# Redesigning a helical minibinder against a Bacillales pullulanase

The binder covered a patch of beta strands and neighbouring loops, a surface that mixed exposed hydrophobic side chains with charged ones. The target was a pullulanase from Bacillales, or possibly just one domain of it.

Target sequence: MLAISSYTVEQIRDPFGIIAGNRYEFMINLEIPEEDELYSENGVSVRAVVKEADGEVSIVTYDVMETTTQRILEFDLEDDEEEELAAFCKEHLPEG

Starting binder, 83 residues: GKEKAKRKAKELLRFLLEEGESRLSKMVSFIIIVIDEYWDDKDIIYKVIEEFRIGKREAPYISEKYVDEVEELFDEIEEELNQ

Computed backbone of the complex, before any changes:
Amino acid sequence: MLAISSYTVEQIRDPFGIIAGNRYEFMINLEIPEEDELYSENGVSVRAVVKEADGEVSIVTYDVMETTTQRILEFDLEDDEEEELAAFCKEHLPEG
Amino acid sequence: GKEKAKRKAKELLRFLLEEGESRLSKMVSFIIIVIDEYWDDKDIIYKVIEEFRIGKREAPYISEKYVDEVEELFDEIEEELNQ
């Protein structure tokens, strides 16, 4: 269960018009309890790249990172957390 | 192969994010998408590399600090494509 405190989203433009579908970059700030192994005093964020095509949304890639330093953490989300991430991103896509 | 090229691209992305290079980070993010989704379509990968190089020449950026690192990534991608 992801505890999301805030987020930003930006469309990743295909500058060359080469690939199909839309891509978005989410920066998602998480609230992590101090007792959790993922905890960092610098904060924890997920950078997620999302593909949208024909109303379907999927995670292309993500990175778990420290919020203030942007240092990548070598941490994988559980399958149910990835599903949660995808659902959140689908609900919060920019309208245009 | 694909996984080595993707790993190199992710390493560069991490570095650019740590350095606060917003513009090149967005470009490398796009390149990772291309590697991940289009590896078996070499024409698309070569076209992306070509378009980046054209854009660099036609609109030379005075302050793009890590362009050489992006070129090194392209060299790695081309090498892995020829496996």

The structures and binding outcomes here were all computational predictions, not experimental measurements.

At the start, helix 2 of the binder laid F30 against the target's loop residues D14, P15, F16 and I19, while binder E37 formed salt bridges with target R23 and K51. Helix 3 rested on target F16 and I18, and helix 1 reached target I72 and E74. A script chose the replacements, and each design was compared with the parent sequence, meaning the best one up to that point.

## The periphery and the target's strands

The D68→R variant, changed in helix 4, was predicted to bind the target about as well as the parent sequence. Neither side chain had a steady contact with the target, which plausibly explained why even a charge reversal made little difference. D68 was retained.

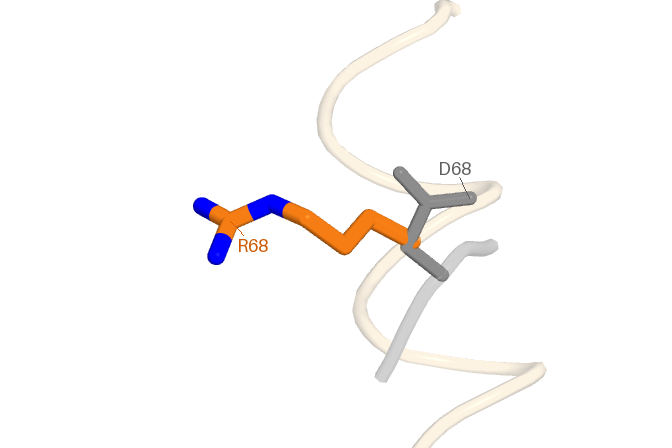
D68→R, with no target residue near enough to draw; close-ups show the old side chain in gray, the new one in orange and target residues in blue. Each close-up shows one of several predicted models, with close polar atoms joined by dashes; the text counts only contacts that most of the models share.

Next came E18→L in helix 1, which gave a binder predicted to be tighter than the parent sequence. The glutamate had only grazed target Q70 and I72, and the leucine only grazed target T69. Elsewhere, binder K10 gained a salt bridge with target D63 and packed against D63 and I72. The benefit may therefore have come indirectly, from the way helix 1 settled. L18 was carried forward.

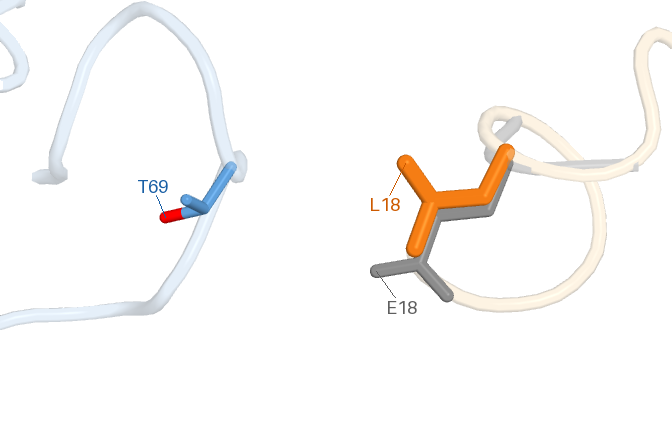
E18→L beside target T69, with the old binder laid onto the new pose.

Per the model, binding moved upward after D36→Y in helix 2. The aspartate had rested against target T61. The tyrosine covered both V60 and T61 and hydrogen bonded to T61, while binder S29 picked up a contact with target I12. A ring with a hydroxyl seemed well suited to this strand, where a hydrophobic residue sat beside a polar one. Y36 joined the parent sequence.

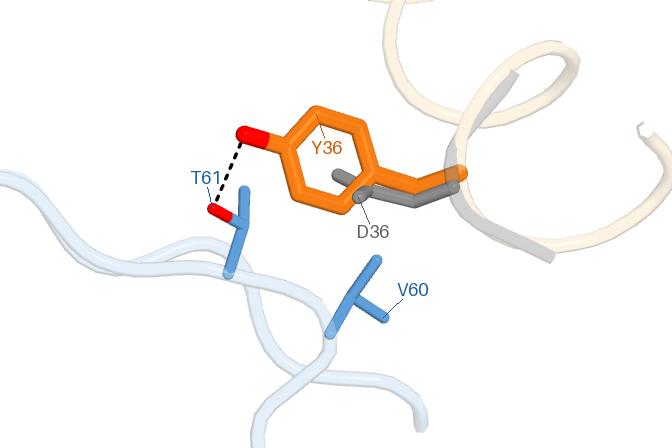
D36→Y with target V60 and T61.

## Helices 2 and 3 around the target's I12 to I19 loop

For E51→V in helix 3, the model expected binding to fall. Both side chains packed against target F16, but binder V48 lost its contact with target I18. Valine is short, branches close to the backbone and favors helices less than glutamate does, so it may have seated this helix less well despite being more hydrophobic. It was discarded.

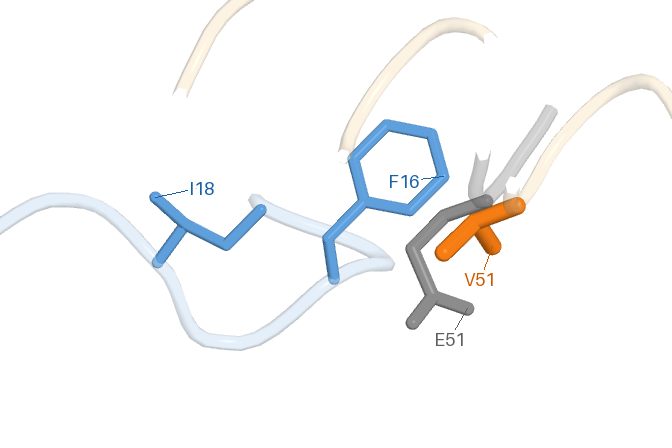
E51→V with target F16 and I18.

Together, F30→I and E37→K in helix 2 made predicted binding far weaker. The model could no longer place the binder with confidence, so there were no new contacts to interpret. In the parent sequence, F30 had lain against target D14, P15 and I19, and E37 had paired with target R23 and touched V60. Losing the ring or bringing a positive charge toward R23 could each have hurt. Neither replacement was kept.

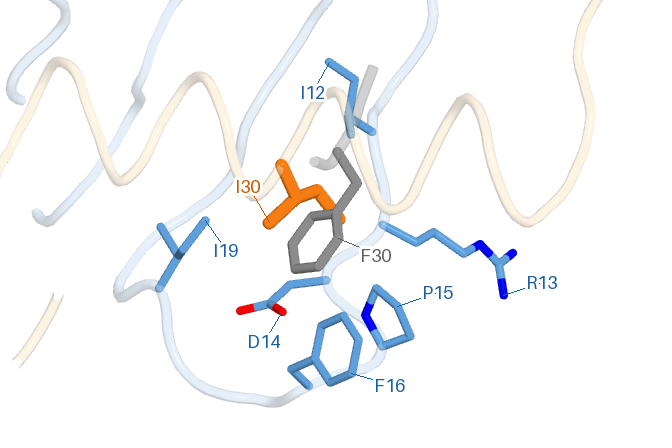
F30→I with the target loop, including I12, D14, P15, F16 and I19.

Combining I33→V in helix 2 with G55→R in helix 3 was predicted to be beneficial for binding. The smaller valine kept the isoleucine's contacts with target I12 and R23 but gave up V49. Where glycine had made no steady contact, arginine packed against target F16 and hydrogen bonded to the backbone of P15. Replacing a glycine can also steady a helix, although this design could not divide the credit. Both entered the parent sequence.

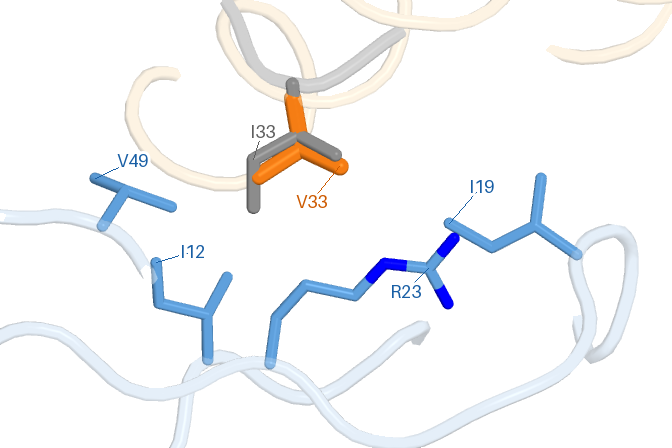
I33→V with target I12, I19, R23 and V49.

The S29→Y variant, changed in helix 2, was expected to bind much worse. Like the serine, the tyrosine touched target I12, and it added hydrogen bonds to target E25 and R47. Helix 1 shifted its contacts, however. Binder K10 stopped packing against target D63, and binder R14 left target T69 and Q70 for D63 and I72. The bulky ring may have disturbed the fit by more than its hydrogen bonds could repay. S29 stayed.

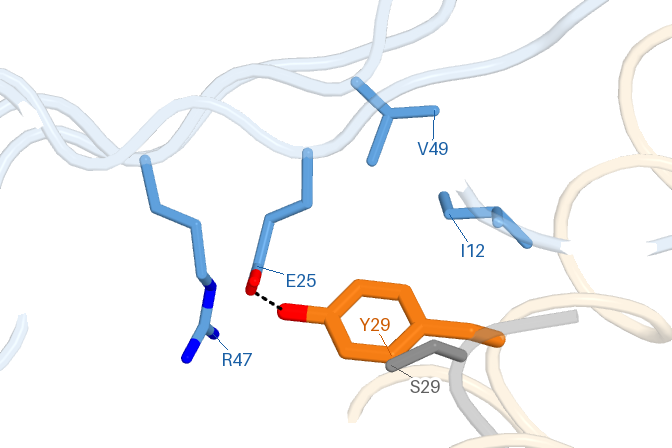
S29→Y with target I12, E25, R47 and V49.

With R55→Q in helix 3, the binder was predicted to be about as tight as the parent sequence. The glutamine lost the hydrogen bond to the target's P15 backbone and only brushed F16. Those arginine contacts thus appeared dispensable, which cautioned against crediting them for the earlier gain. The parent sequence kept R55.

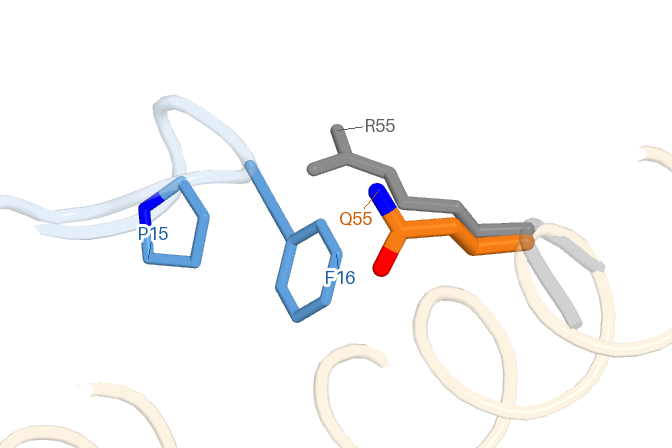
R55→Q with target P15 and F16.

After F30→R in helix 2, modelled binding dropped sharply. The phenylalanine had packed against target D14, P15, F16 and I19, whereas the arginine variant had no reliable docked arrangement. Since this was a lone replacement, it tied the loss to position 30. A flexible, charged side chain was presumably a poor substitute for a flat ring on this largely hydrophobic loop, even with an aspartate nearby. F30 remained.

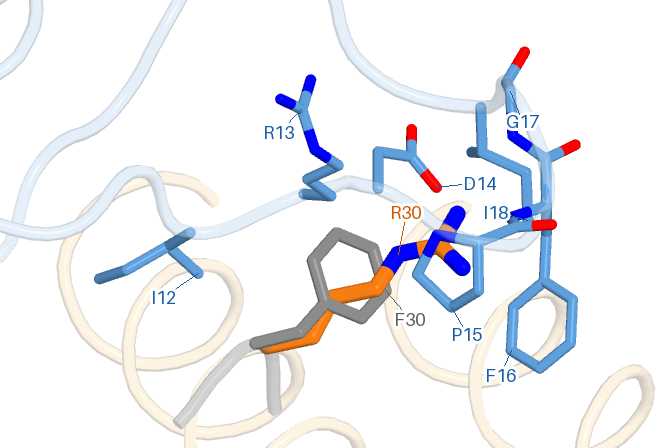
F30→R with target residues I12 through I18, the variant laid onto the parent's pose.

For S29→L in helix 2 with E51→R in helix 3, the model expected binding to rise. The leucine kept the serine's contact with target I12 and also packed against E25, perhaps filling space without the bulk of tyrosine. The arginine lay against target F16, as the glutamate had. Its long chain and flat, charged tip can suit an aromatic face, but neither replacement was tested alone. Both were carried forward.

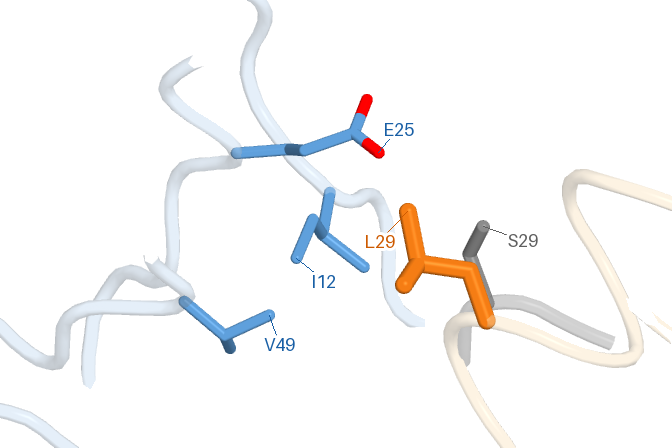
S29→L with target I12, E25 and V49.

## Helices 1 and 2 across the strands

Pairing L13→F in helix 1 with Y36→R in helix 2 made binding much weaker in the prediction. The leucine had scarcely reached target R47, while the phenylalanine packed against R47, V49 and T61 and hydrogen bonded to R47 through its backbone. Arginine at 36 lost the tyrosine's hydrogen bond and barely met target V60 and T61. Binder R14 also traded its bonds to the target's T69 and Q70 backbone for a salt bridge with D63. Losing Y36 was a plausible cause, given its earlier benefit, but F13 might also have displaced helix 1. Both were dropped.

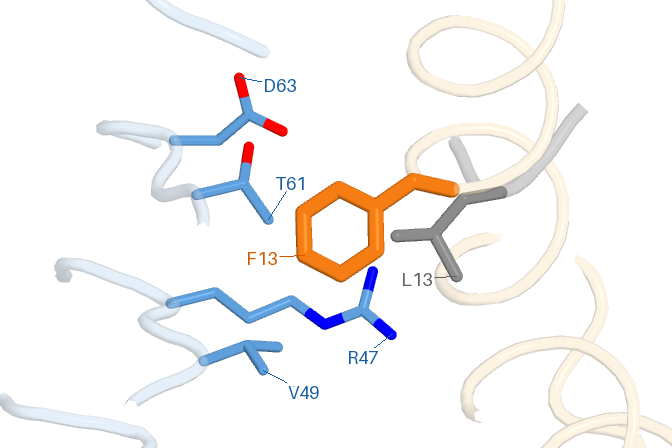
L13→F with target R47, V49, T61 and D63, the old binder laid onto the new pose.

L17→R in helix 1, together with K56→L in helix 3, was computed to be favorable for binding. Leucine 17 had only skimmed target R47 and Q70. The arginine formed a salt bridge with target E25, though it also came close to the like charge of R47. Position 56 had no steady target contact before or after.

Elsewhere, binder F30 gained target I12 and binder F52 gained target P15. Binder K10 and R14 lost hydrogen bonds to target T61 and Q70 respectively, and binder K26 lost its salt bridge to target E10. The new pairing with E25 was an appealing explanation, but an indirect effect of L56 could not be excluded. Both replacements were kept.

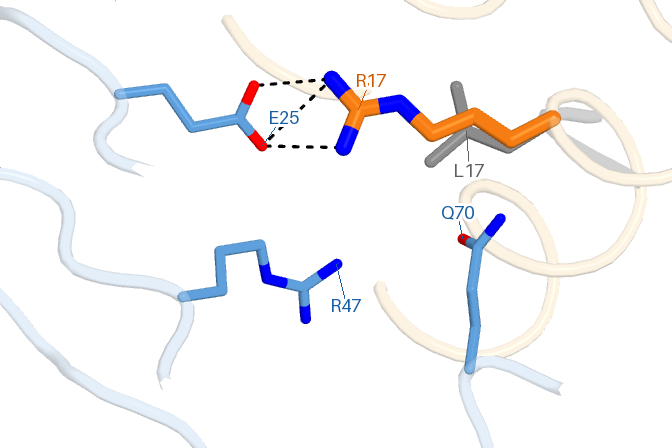
L17→R with target E25, R47 and Q70.

The variant with L29→N and F30→P, both in helix 2, was predicted to bind worse. The asparagine still touched target I12 but exchanged packing on E25 for a hydrogen bond to target R47. The proline touched target I12 and F16, giving up the ring's contacts with D14, P15 and I19. Binder I31, V33 and V34 made new contacts with that loop, while binder F52 and R55 lost packing against it. Proline can distort a helix, which may have contributed to the rearrangement. Neither replacement was adopted.

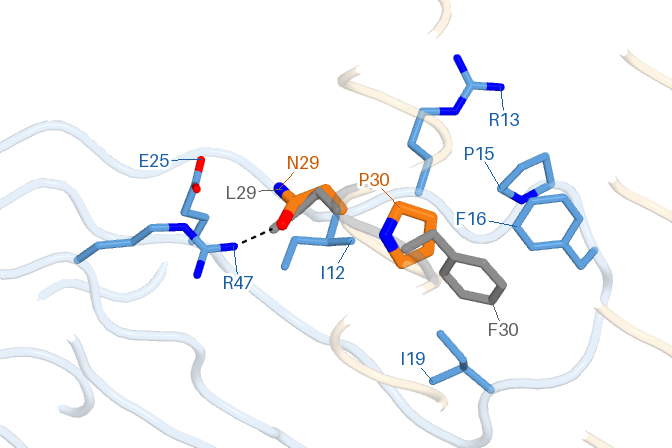
L29→N and F30→P with target residues including I12, P15, F16, I19, E25 and R47.

Another design combined R14→D and R17→Q in helix 1, and it was a looser binder than the parent sequence according to the model. Binder R14 had hydrogen bonded to the target's T69 backbone and packed along Q70 and R71. The aspartate instead formed a salt bridge with target R47 and a hydrogen bond to Q70. The glutamine replaced the E25 salt bridge with hydrogen bonds to target E25, R47 and Q70. These new bonds apparently did not make up for the reach or charge of the arginines, which both stayed.

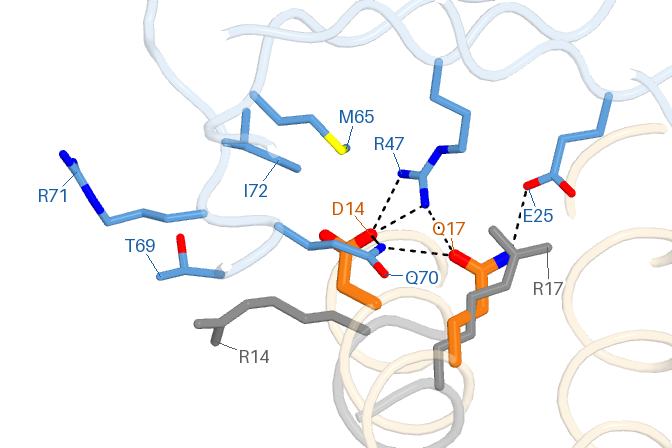
R14→D and R17→Q with target residues including E25, R47, T69, Q70 and R71.

After R17→K in helix 1, predicted binding moved neither up nor down to any clear degree. The lysine preserved the salt bridge with target E25 and packed against Q70, and binder K10 and K26 regained their links to target T61 and E10. Either long, positive side chain seemed adequate here. R17 was retained.

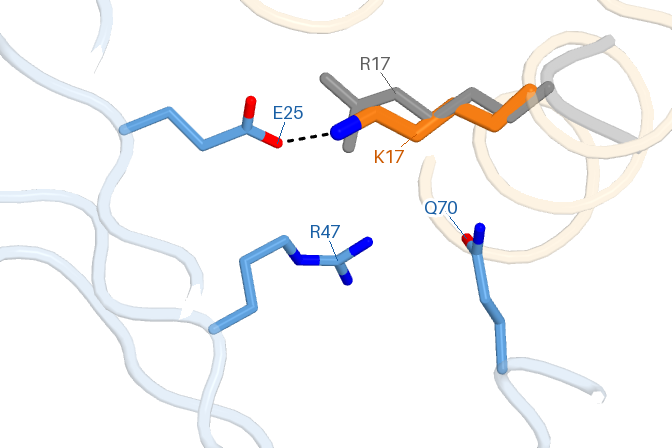
R17→K with target E25, R47 and Q70.

## Target R23 and the flanking loops

For E37→I in helix 2 with V48→M in helix 3, the model expected binding to decline. The isoleucine packed against target I19, but the glutamate's salt bridge with R23 and contact with V60 were gone. The methionine packed against target F16, where valine had only lightly touched F16 and I18. The added hydrophobic contact may not have covered the loss of the charge pair, though the two effects were not separated. The parent sequence was unchanged.

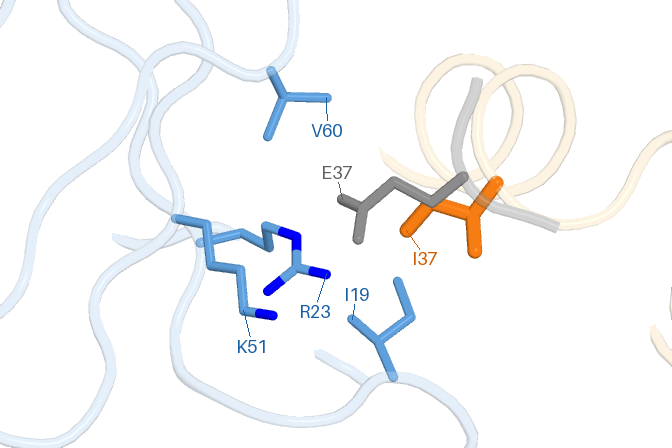
E37→I with target I19, R23, K51 and V60.

R14→Q in helix 1 with R51→W in helix 3 made the expected binding weaker. The glutamine kept the hydrogen bond to the target's T69 backbone and the contact with Q70, but no longer reached R71. The tryptophan packed against target F16, as arginine had, while binder K47 lost target I18 and binder R55 lost F16. The large ring may have crowded its neighbours, or the shorter residue at 14 may have been responsible. Neither was kept.

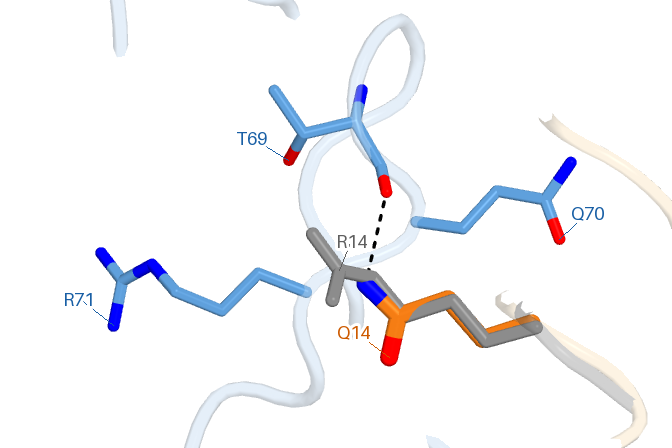
R14→Q with target T69, Q70 and R71.

## What the predictions favored on this surface

The best design carried L17→R, E18→L, S29→L, I33→V, D36→Y, E51→R, G55→R and K56→L. It was predicted to bind far better than the starting binder, and the model was confident in its interface.

Final sequence: GKEKAKRKAKELLRFLRLEGESRLSKMVLFIIVVIYEYWDDKDIIYKVIERFRIRLREAPYISEKYVDEVEELFDEIEEELNQ

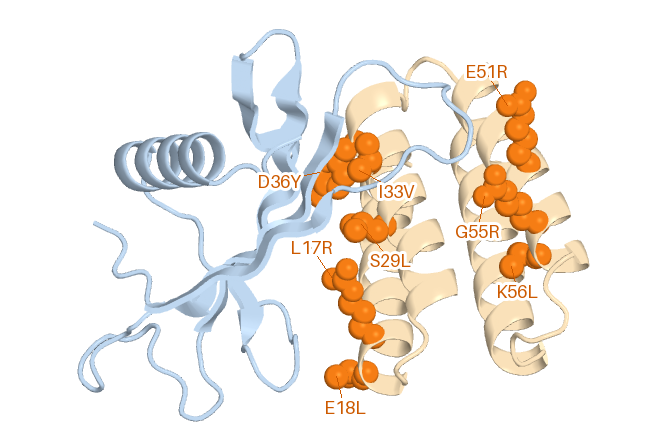
The whole final complex, with the target in pale blue, the binder in pale orange and the side chains that differ from the start as orange spheres.

Helix 2 carried the core of the interface. The predictions favored phenylalanine at binder position 30 against the target's I12 to I19 loop, and tyrosine at 36 over target V60 and T61. Modest hydrophobic residues at 29 and 33 suited target I12, and glutamate at 37 suited target R23, although the evidence for these three came from paired replacements.

On helix 1, the model favored leucine at 18, a long positive side chain at 17 facing target E25, and arginine at 14 along the target's T69 to R71 loop, with binder K10 paired to target D63. On helix 3, a long, flexible residue at 51 appeared to suit target F16, while position 55 accepted arginine or glutamine.

The clearest things to avoid were arginine at 30, tyrosine at 29 and valine at 51, each predicted to weaken binding on its own. Every design that removed F30, Y36, E37 or R14 also fared worse in the predictions, though mostly with a second replacement present. Extra hydrogen bonds or hydrophobic bulk were not enough when they came at the expense of those contacts.